We start with a 67-residue minibinder, built mainly of strands, set against an ankyrin protein from Streptomycetaceae.

The target: MNSALYPDLAAAGSLAVALERLAAELAVDLTVVPGDWGASASAAIAASVPARGPLSVHIGAEARRFVVSGWSQGVQLITGATSDLSDVVRAGVAWGEGRSLRDLRRLLPFLGFTELAEAHERGPAAAVDVQWRLMREWAATKPDFPEFGLLVEAAHAEPRLRQLYPISSHWTLGFNVSTGVPSRVATAVVPAYEGSPYRVQKFLHAGLICEADTAEEAVAFAVAHLPTDLGPAVAGVVDL

The starting design: MYRFNIFVYLDEDGDLEIDITDDDTDAELSVSATTTEPQEHSLGDDYTVLTKVTEAGDPKFRISEKP

In silico complex, binder last:
């Protein structure tokens, strides 16, 4: 910890104690819990809403900066950075009492969130719909890889895949069973490229099931290998 | 849209994988989270990613700007 950048943390002995002291000075009630990256450089503020994890806080090494991150059900909903520890205390209180993302940003302009984060707050079906739209928009920006765009469109046209949460990793299109991370693909498809066919897989980057000549064939094969009882993607994470 | 898209999943062997994409630059990072000590990776030219697995088996990661 750099005492020149963080004289208040040095005086308190840790980020956690500094947060507790400042909360007392501000006459606010919050619960500080251990951070993930060492006691002096990180802490978290517990949330009283079951779906929300603690608001995590860590310090920057190169300049005075408190970086916050708020997660719910395996989704990063808000982030932000500030040089003012009182902003962190206020963010922890507002996050912990379950304020909406729009209210959080209005109250604390250093916080940010995305349309996709807001869709997750509406529920897994909304998150799936927005994520598909974003995937289709992103594919449309890649005209030099038409096989990927054809795959995204074919998969979106298929109801049993459209209900799953799409992700892209190294051009492989995966179909997640849950909307938060960690998750699991129900299946994945590698797009055709430079003479190689489409490949339908059990896992995101492994477990070849079969090959296909077109995106539509690949989607049909992927669907044929799905569990018959597989429903829409659910909110949350896959237990490890 | 967040600048970073983050996907964490179990591979076919049950190993924890972390994929991060920087939407602004299309930089990508794919790594396994296998050790309790922090491991440092690059995400493009501008970001460092720390990864680890806690003793309880939970993945942790942190994205920071490079100096």
């Amino acid at each position: 910890m750099n005492s020149a950048l963080y004289p208040d943390l040095a005086a308190a002995g840790s980020l956690a104690v500094a947060l507790e002291r400042l909360a007392a000075e501000l006459a606010v009630d919050l619960t500080v819990v251990p951070g993930d990256w060492g006691a002096s450089a990180s802490a978290a503020i517990a949330a009283s809403v079951p779906a929300r994890g603690p608001l995590s806080v860590h310090i920057g090494a190169e300049a005075r900066r408190f970086v916050v991150s708020g997660w719910s059900q395996g989704v990063q909903l808000i982030t932000g950075a500030t040089s003012d520890l009182s902003d962190v205390v206020r963010a922890g209180v507002a996050w912990g009492e379950g304020r909406s993302l729009r209210d959080l940003r209005r109250l604390l302009p250093f916080l940010g969130f995305t349309e996709l984060a807001e869709a997750h707050e509406r529920g897994p079906a909304a998150a799936v719909d927005v994520q598909w739209r974003l995937m289709r928009e992103w594919a449309a920006t890649k005209p030099d890889f038409p096989e990927f765009g054809l795959l995204v469109e074919a998969a979106h046209a298929e109801p049993r895949l459209r209900q799953l949460y799409p992700i892209s990793s190294h051009w492989t299109l995966g179909f997640n069973v849950s909307t938060g991370v960690p998750s699991r693909v129900a299946t994945a498809v590698v797009p055709a490229y430079e003479g190689s066919p489409y490949r339908v897989q059990k896992f995101l980057h492994a477990g070849l099931i079969c090959e296909a000549d077109t995106a539509e064939e690949a989607v049909a094969f992927a669907v044929a290998h799905l569990p018959t009882d597989l429903g829409p993607a659910v909110a949350g994470v896959v237990d490890l | 849209m967040y600048r970073f898209n983050i996907f964490v999943y179990l591979d076919e062997d049950g190993d924890l994988e972390i994929d991060i994409t920087d939407d602004d630059t299309d930089a990508e990072l794919s790594v396994s989270a296998t050790t309790t000590e922090p491991q440092e990776h690059s995400l493009g030219d501008d970001y460092t990613v720390l990864t680890k697995v806690t003793e309880a088996g939970d993945p942790k990661f942190r994205i920071s700007e490079k100096p």

The binder's first strand lies along the target's V181, P182 and S183, with side chains reaching I167 and L204. Its second and third strands offer polar groups to the target's S169, H170 and K142, while the fifth and sixth gather around D36 and W37. All structures here are computed, and each change in binding is a model's judgment of the interface, not a measurement.

## Candidate 1: V8→H

We swap V8→H in the first strand, and the candidate is predicted to bind far worse. Valine rests against the target's V181 and P182, while its backbone hydrogen-bonds to that of S183. With histidine, the binder cannot be placed reliably, so we can only infer that a larger, polar ring fits this spot poorly. We keep valine.

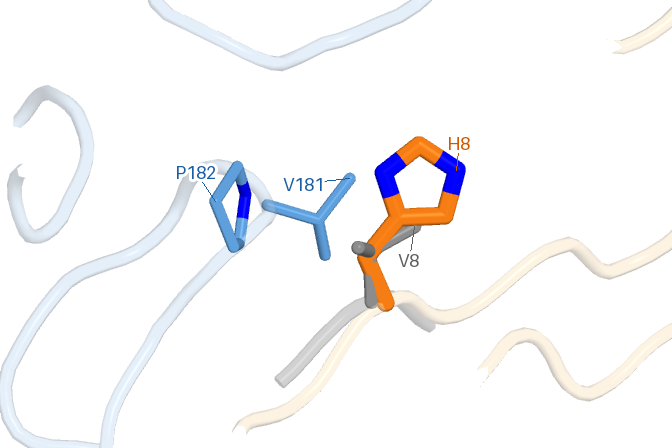
V8→H beside the target's V181 and P182, with the old side chain gray, the new one orange and target residues blue. Dashes in these pictures mark polar contacts in a single prediction; the text counts only contacts that most of the models share.

## Candidate 2: L16→W

With L16→W in the second strand, the design is predicted to bind better. Leucine touches the target's L240, whereas tryptophan lies against P182. Elsewhere, the binder's F7 gains contact with target S183, and its E12 leaves target F203 and A206. Aromatic rings often pack well on proline, which may explain the gain. This becomes our working design.

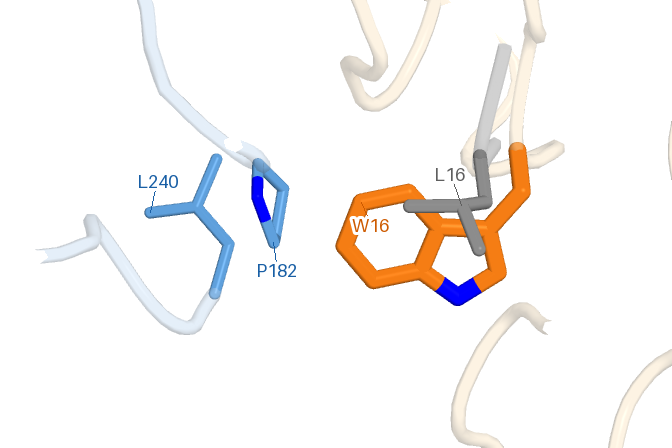
L16→W with the target's P182 and L240.

## Candidate 3: D23→F

The loop swap D23→F leaves predicted binding about the same. Aspartate has no lasting partner here, while phenylalanine reaches the target's M135 and W138. That looks like a good hydrophobic match, yet the added contacts bring no clear benefit, and the working design stands.

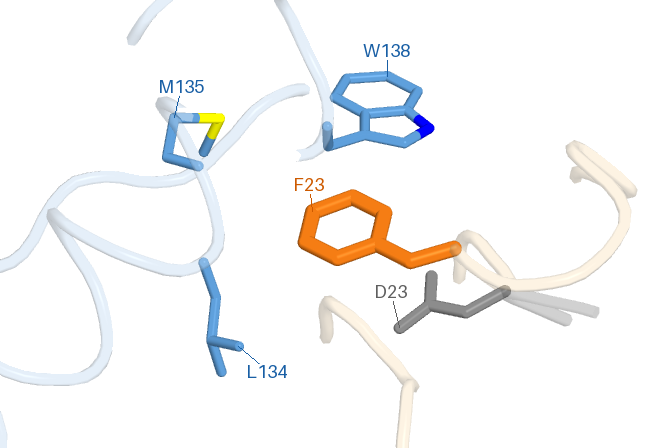
D23→F near the target's L134, M135 and W138.

## Candidate 4: R62→E

Reversing a charge in the sixth strand, R62→E, gives a candidate predicted to bind better. Arginine leans on the target's W37 and H58. Glutamate hydrogen-bonds to both and to S56, and packs against W37 and S69.

Farther off, the binder's N5 gains hydrogen bonds to target S168, while its E65 loses a salt bridge to target R65. The gain could come from the local bonds or from this wider adjustment. We carry E62 forward.

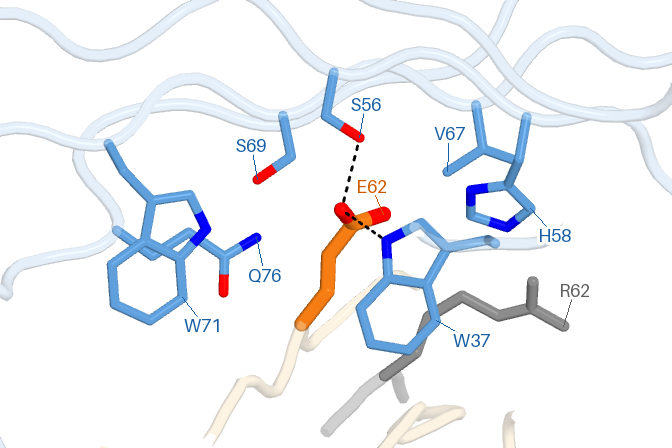
R62→E among target residues including W37, S56, H58 and S69.

## Candidate 5: V8→A, D19→A, D26→F

Together, V8→A, D19→A and D26→F make a design predicted to bind worse. In the first strand, alanine keeps the target's P182 but loses V181 and the backbone bond to S183. In the second, A19 gives up a hydrogen bond to target S169. In the third, F26 trades a hydrogen bond to target W138 and a salt bridge to K142 for packing on both. Any of these losses could matter, and we keep none of the swaps.

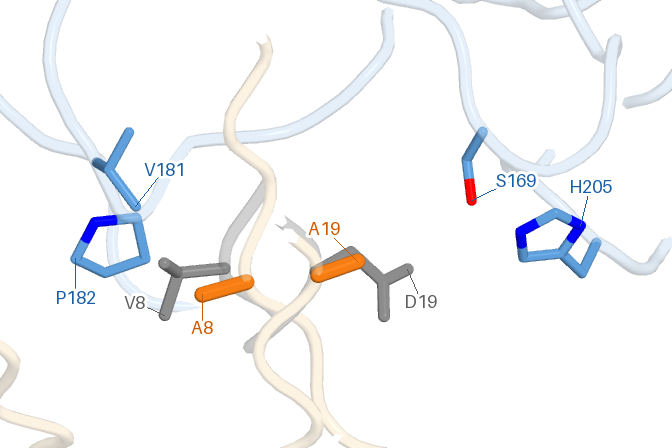
V8→A and D19→A with the target's S169, V181, P182 and H205.

## Candidate 6: R3→Q, F7→A, D23→F

Next come R3→Q, F7→A and D23→F, and this candidate is predicted to bind better. In the first strand, arginine touches only the target's L134; glutamine adds T114 and L116, hydrogen-bonding to the backbone of L116. Alanine at position 7 gives up phenylalanine's packing on target I167, N176, V185 and L204, and merely grazes the surface. F23 extends the loop's contact from target W138 to Q131, L134 and M135.

D23→F alone made no clear difference earlier, and we cannot assign the credit to one swap. All three enter the working design.

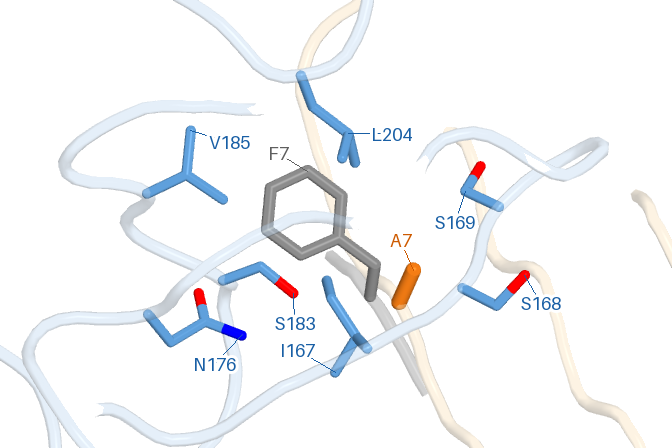
F7→A with target residues including I167, N176, V185 and L204.

## Candidate 7: M1→H

At the binder's N-terminus, M1→H makes little difference to predicted binding. Methionine lies on the target's T79 and T114, while histidine finds no stable partner. This suggests that the terminal packing contributes little. The working design retains M1.

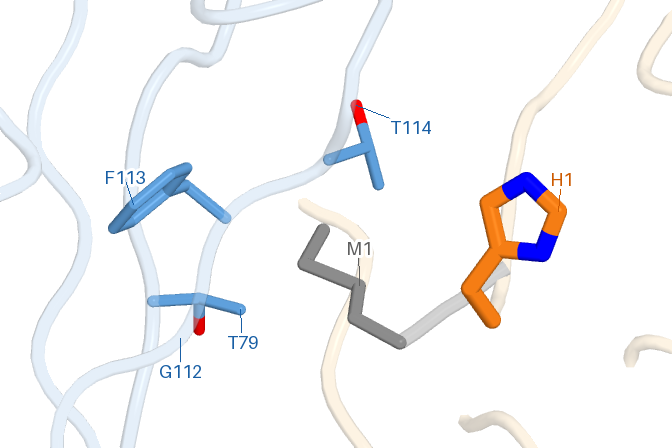
M1→H near the target's T79, G112, F113 and T114.

## Candidate 8: F61→L

A candidate carrying F61→L in the sixth strand is predicted to bind about as well. Phenylalanine touches the target's W71 and V181. Leucine holds only W71, but the binder's I6 now meets V181, perhaps making up the difference. We stay with F61.

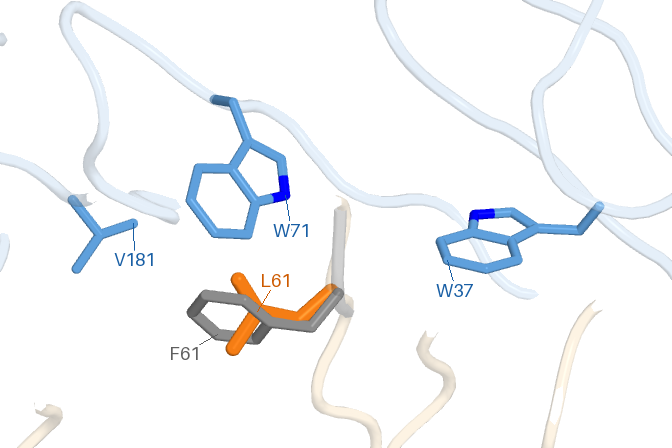
F61→L beside the target's W37, W71 and V181.

## Candidate 9: L50→M

Predicted binding holds steady with L50→M in the fifth strand. Leucine contacts the target's W37 and H58, and methionine keeps just W37. Either hydrophobic side chain seems adequate against that tryptophan, and the swap is not carried forward.

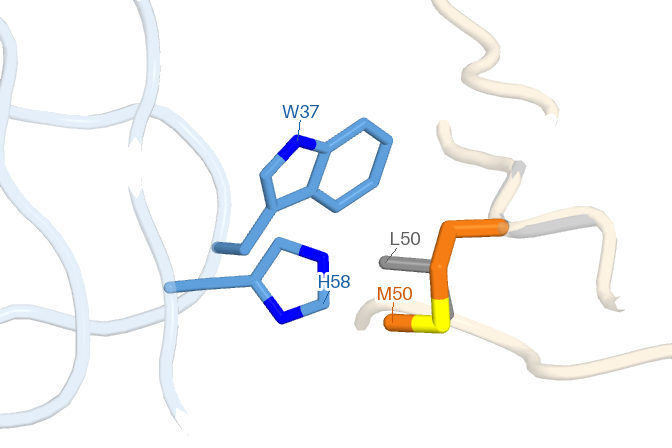
L50→M with the target's W37 and H58.

## Candidate 10: I6→V, F61→I, E62→A

Combining I6→V, F61→I and E62→A produces no clear change in predicted binding. V6 settles against the target's V181, which isoleucine only brushes. I61 loses V181 but stays on target W71, adding a hydrogen bond through its own backbone. A62 still touches target W37 but loses all of glutamate's hydrogen bonds. Either those bonds are dispensable here or the other swaps compensate. The working design is unchanged.

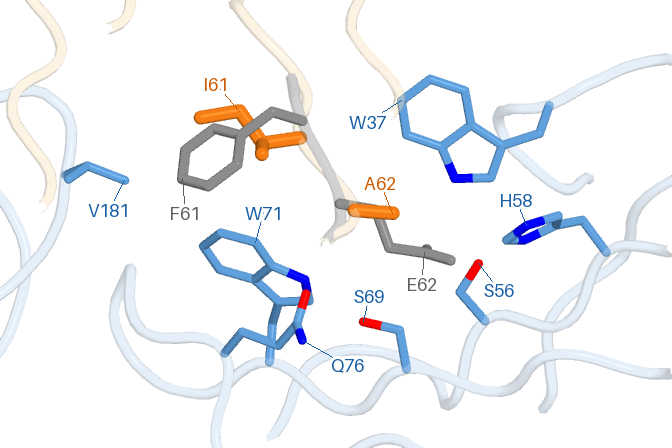
E62→A and F61→I amid target residues including W37, S56, H58 and W71.

## Candidate 11: Q3→L, A7→W, Y9→Q

With Q3→L, A7→W and Y9→Q, all in the first strand, the design is predicted to bind worse. L3 loses glutamine's hold on the target's T114, L116 and L134. W7 packs against target I167, L204 and H205, while Q9 gives up tyrosine's packing on the last two. The binder's V8 also loses a backbone hydrogen bond to target S183.

The new ring may fail to repay those losses, or may itself disturb the strand. We set all three aside.

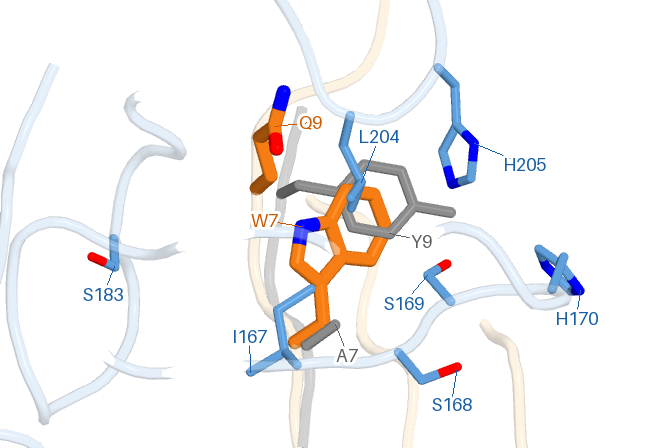
A7→W and Y9→Q with target residues including I167, L204 and H205.

## Candidate 12: D19→I, E28→D, I63→L

The strand swaps D19→I, E28→D and I63→L leave the design predicted to bind much as before. I19 replaces hydrogen bonds to the target's S169 and H170 with packing alone. Position 28 goes from skimming target W138 to having no regular contact. Position 63 keeps its bond to target Q76, understandably, since it uses the binder's backbone. None is adopted.

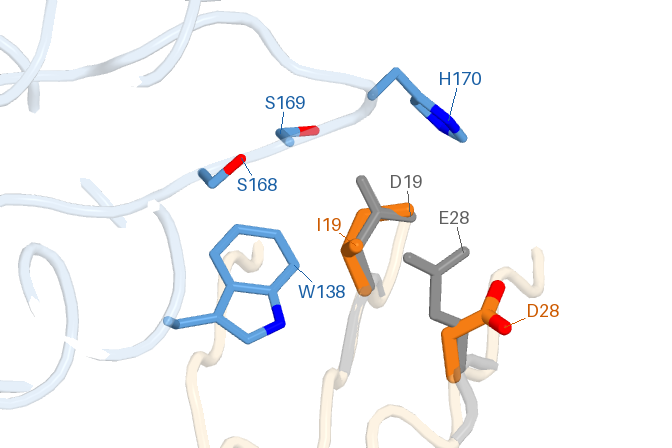
D19→I and E28→D near the target's W138, S168, S169 and H170.

## Candidate 13: K60→R

For K60→R in the sixth strand, predicted binding is essentially unchanged. Both side chains lie against the target's D36 and W37 and form a salt bridge with D36, so either positive group appears to serve. Lysine stays.

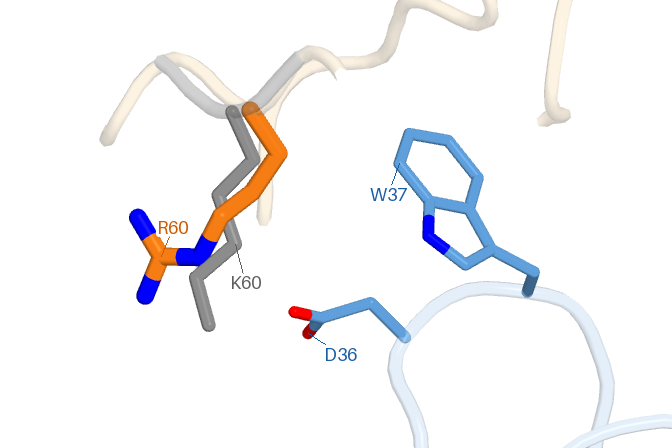
K60→R beside the target's D36 and W37.

## Candidate 14: Y2→W, F23→L, K60→M

Now we take Y2→W, F23→L and K60→M, and the candidate is predicted to bind about equally well. Either ring at position 2 only grazes the target's T114. L23 keeps target L134 and W138 but lets go of Q131 and M135. M60 preserves packing on target D36 and W37 without the salt bridge, which suggests that the charge is not essential. We keep the working design.

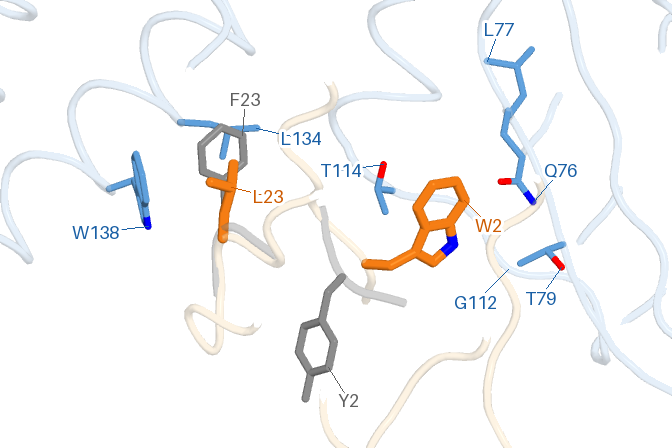
F23→L and Y2→W with target residues including T114, L134 and W138.

## Candidate 15: E62→R

Restoring arginine with E62→R has little effect on predicted binding. Arginine loses glutamate's hydrogen bonds to the target's W37 and S56, but bonds to H58 and packs against W37, V67 and S69. Glutamate's earlier advantage therefore seems to depend on the rest of the binder, which has since changed. E62 remains.

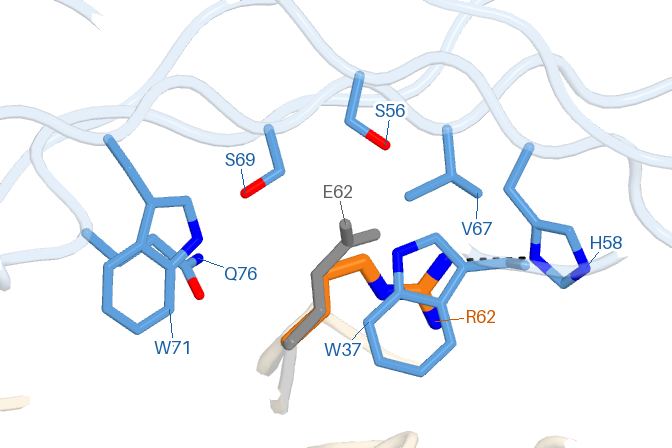
E62→R among target residues including W37, H58, V67 and S69.

## Candidate 16: Y9→F

Removing a hydroxyl from the first strand with Y9→F gives a design predicted to bind about the same. Both rings rest on the target's L204 and H205, so the hydroxyl probably adds little. We retain tyrosine.

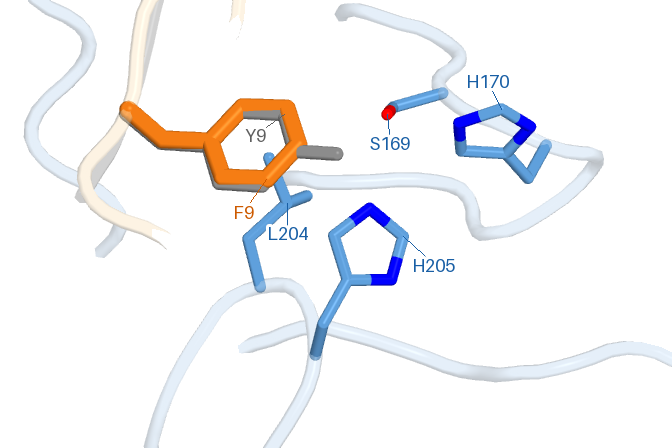
Y9→F with the target's S169, H170, L204 and H205.

## What this target wants

The best design overall is candidate 6, carrying R3→Q, F7→A, L16→W, D23→F and R62→E. It is predicted to bind far better than the start.

Its sequence: MYQFNIAVYLDEDGDWEIDITDFDTDAELSVSATTTEPQEHSLGDDYTVLTKVTEAGDPKFEISEKP

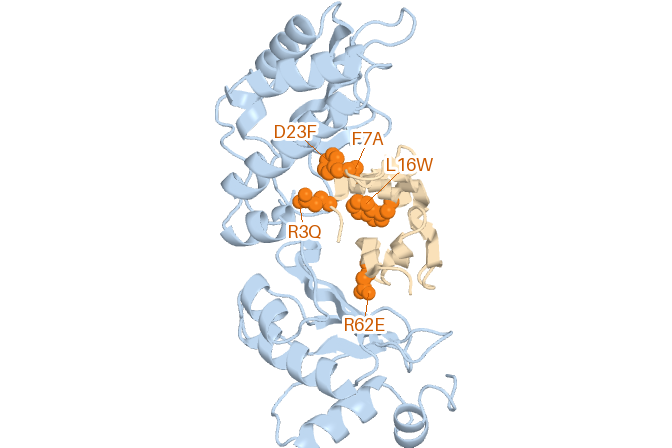
The final complex, with the target pale blue, the binder pale orange and side chains that differ from the start as orange spheres.

The predictions favor a first strand that pairs its backbone with the target's S183, with a compact hydrophobic valine at position 8 against target V181 and P182. Tryptophan at binder position 16 covers that same proline and helps as a single swap. The favored design also has glutamine at 3 to bond with the backbone of target L116, alanine at 7, an aromatic ring at 9 for target L204 and H205, and a hydrophobic side chain at 23 for target L134 and W138, though the support for these comes from combined swaps.

Around the target's W37 and W71, binder positions 50, 60 and 61 tolerate alternatives that preserve packing. Glutamate suits position 62, but arginine does about as well in the final setting.

The predictions argue most strongly against histidine at position 8. They also disfavor combinations that weaken the first strand's backbone bonding while removing polar contacts at position 3, or at 19 and 26.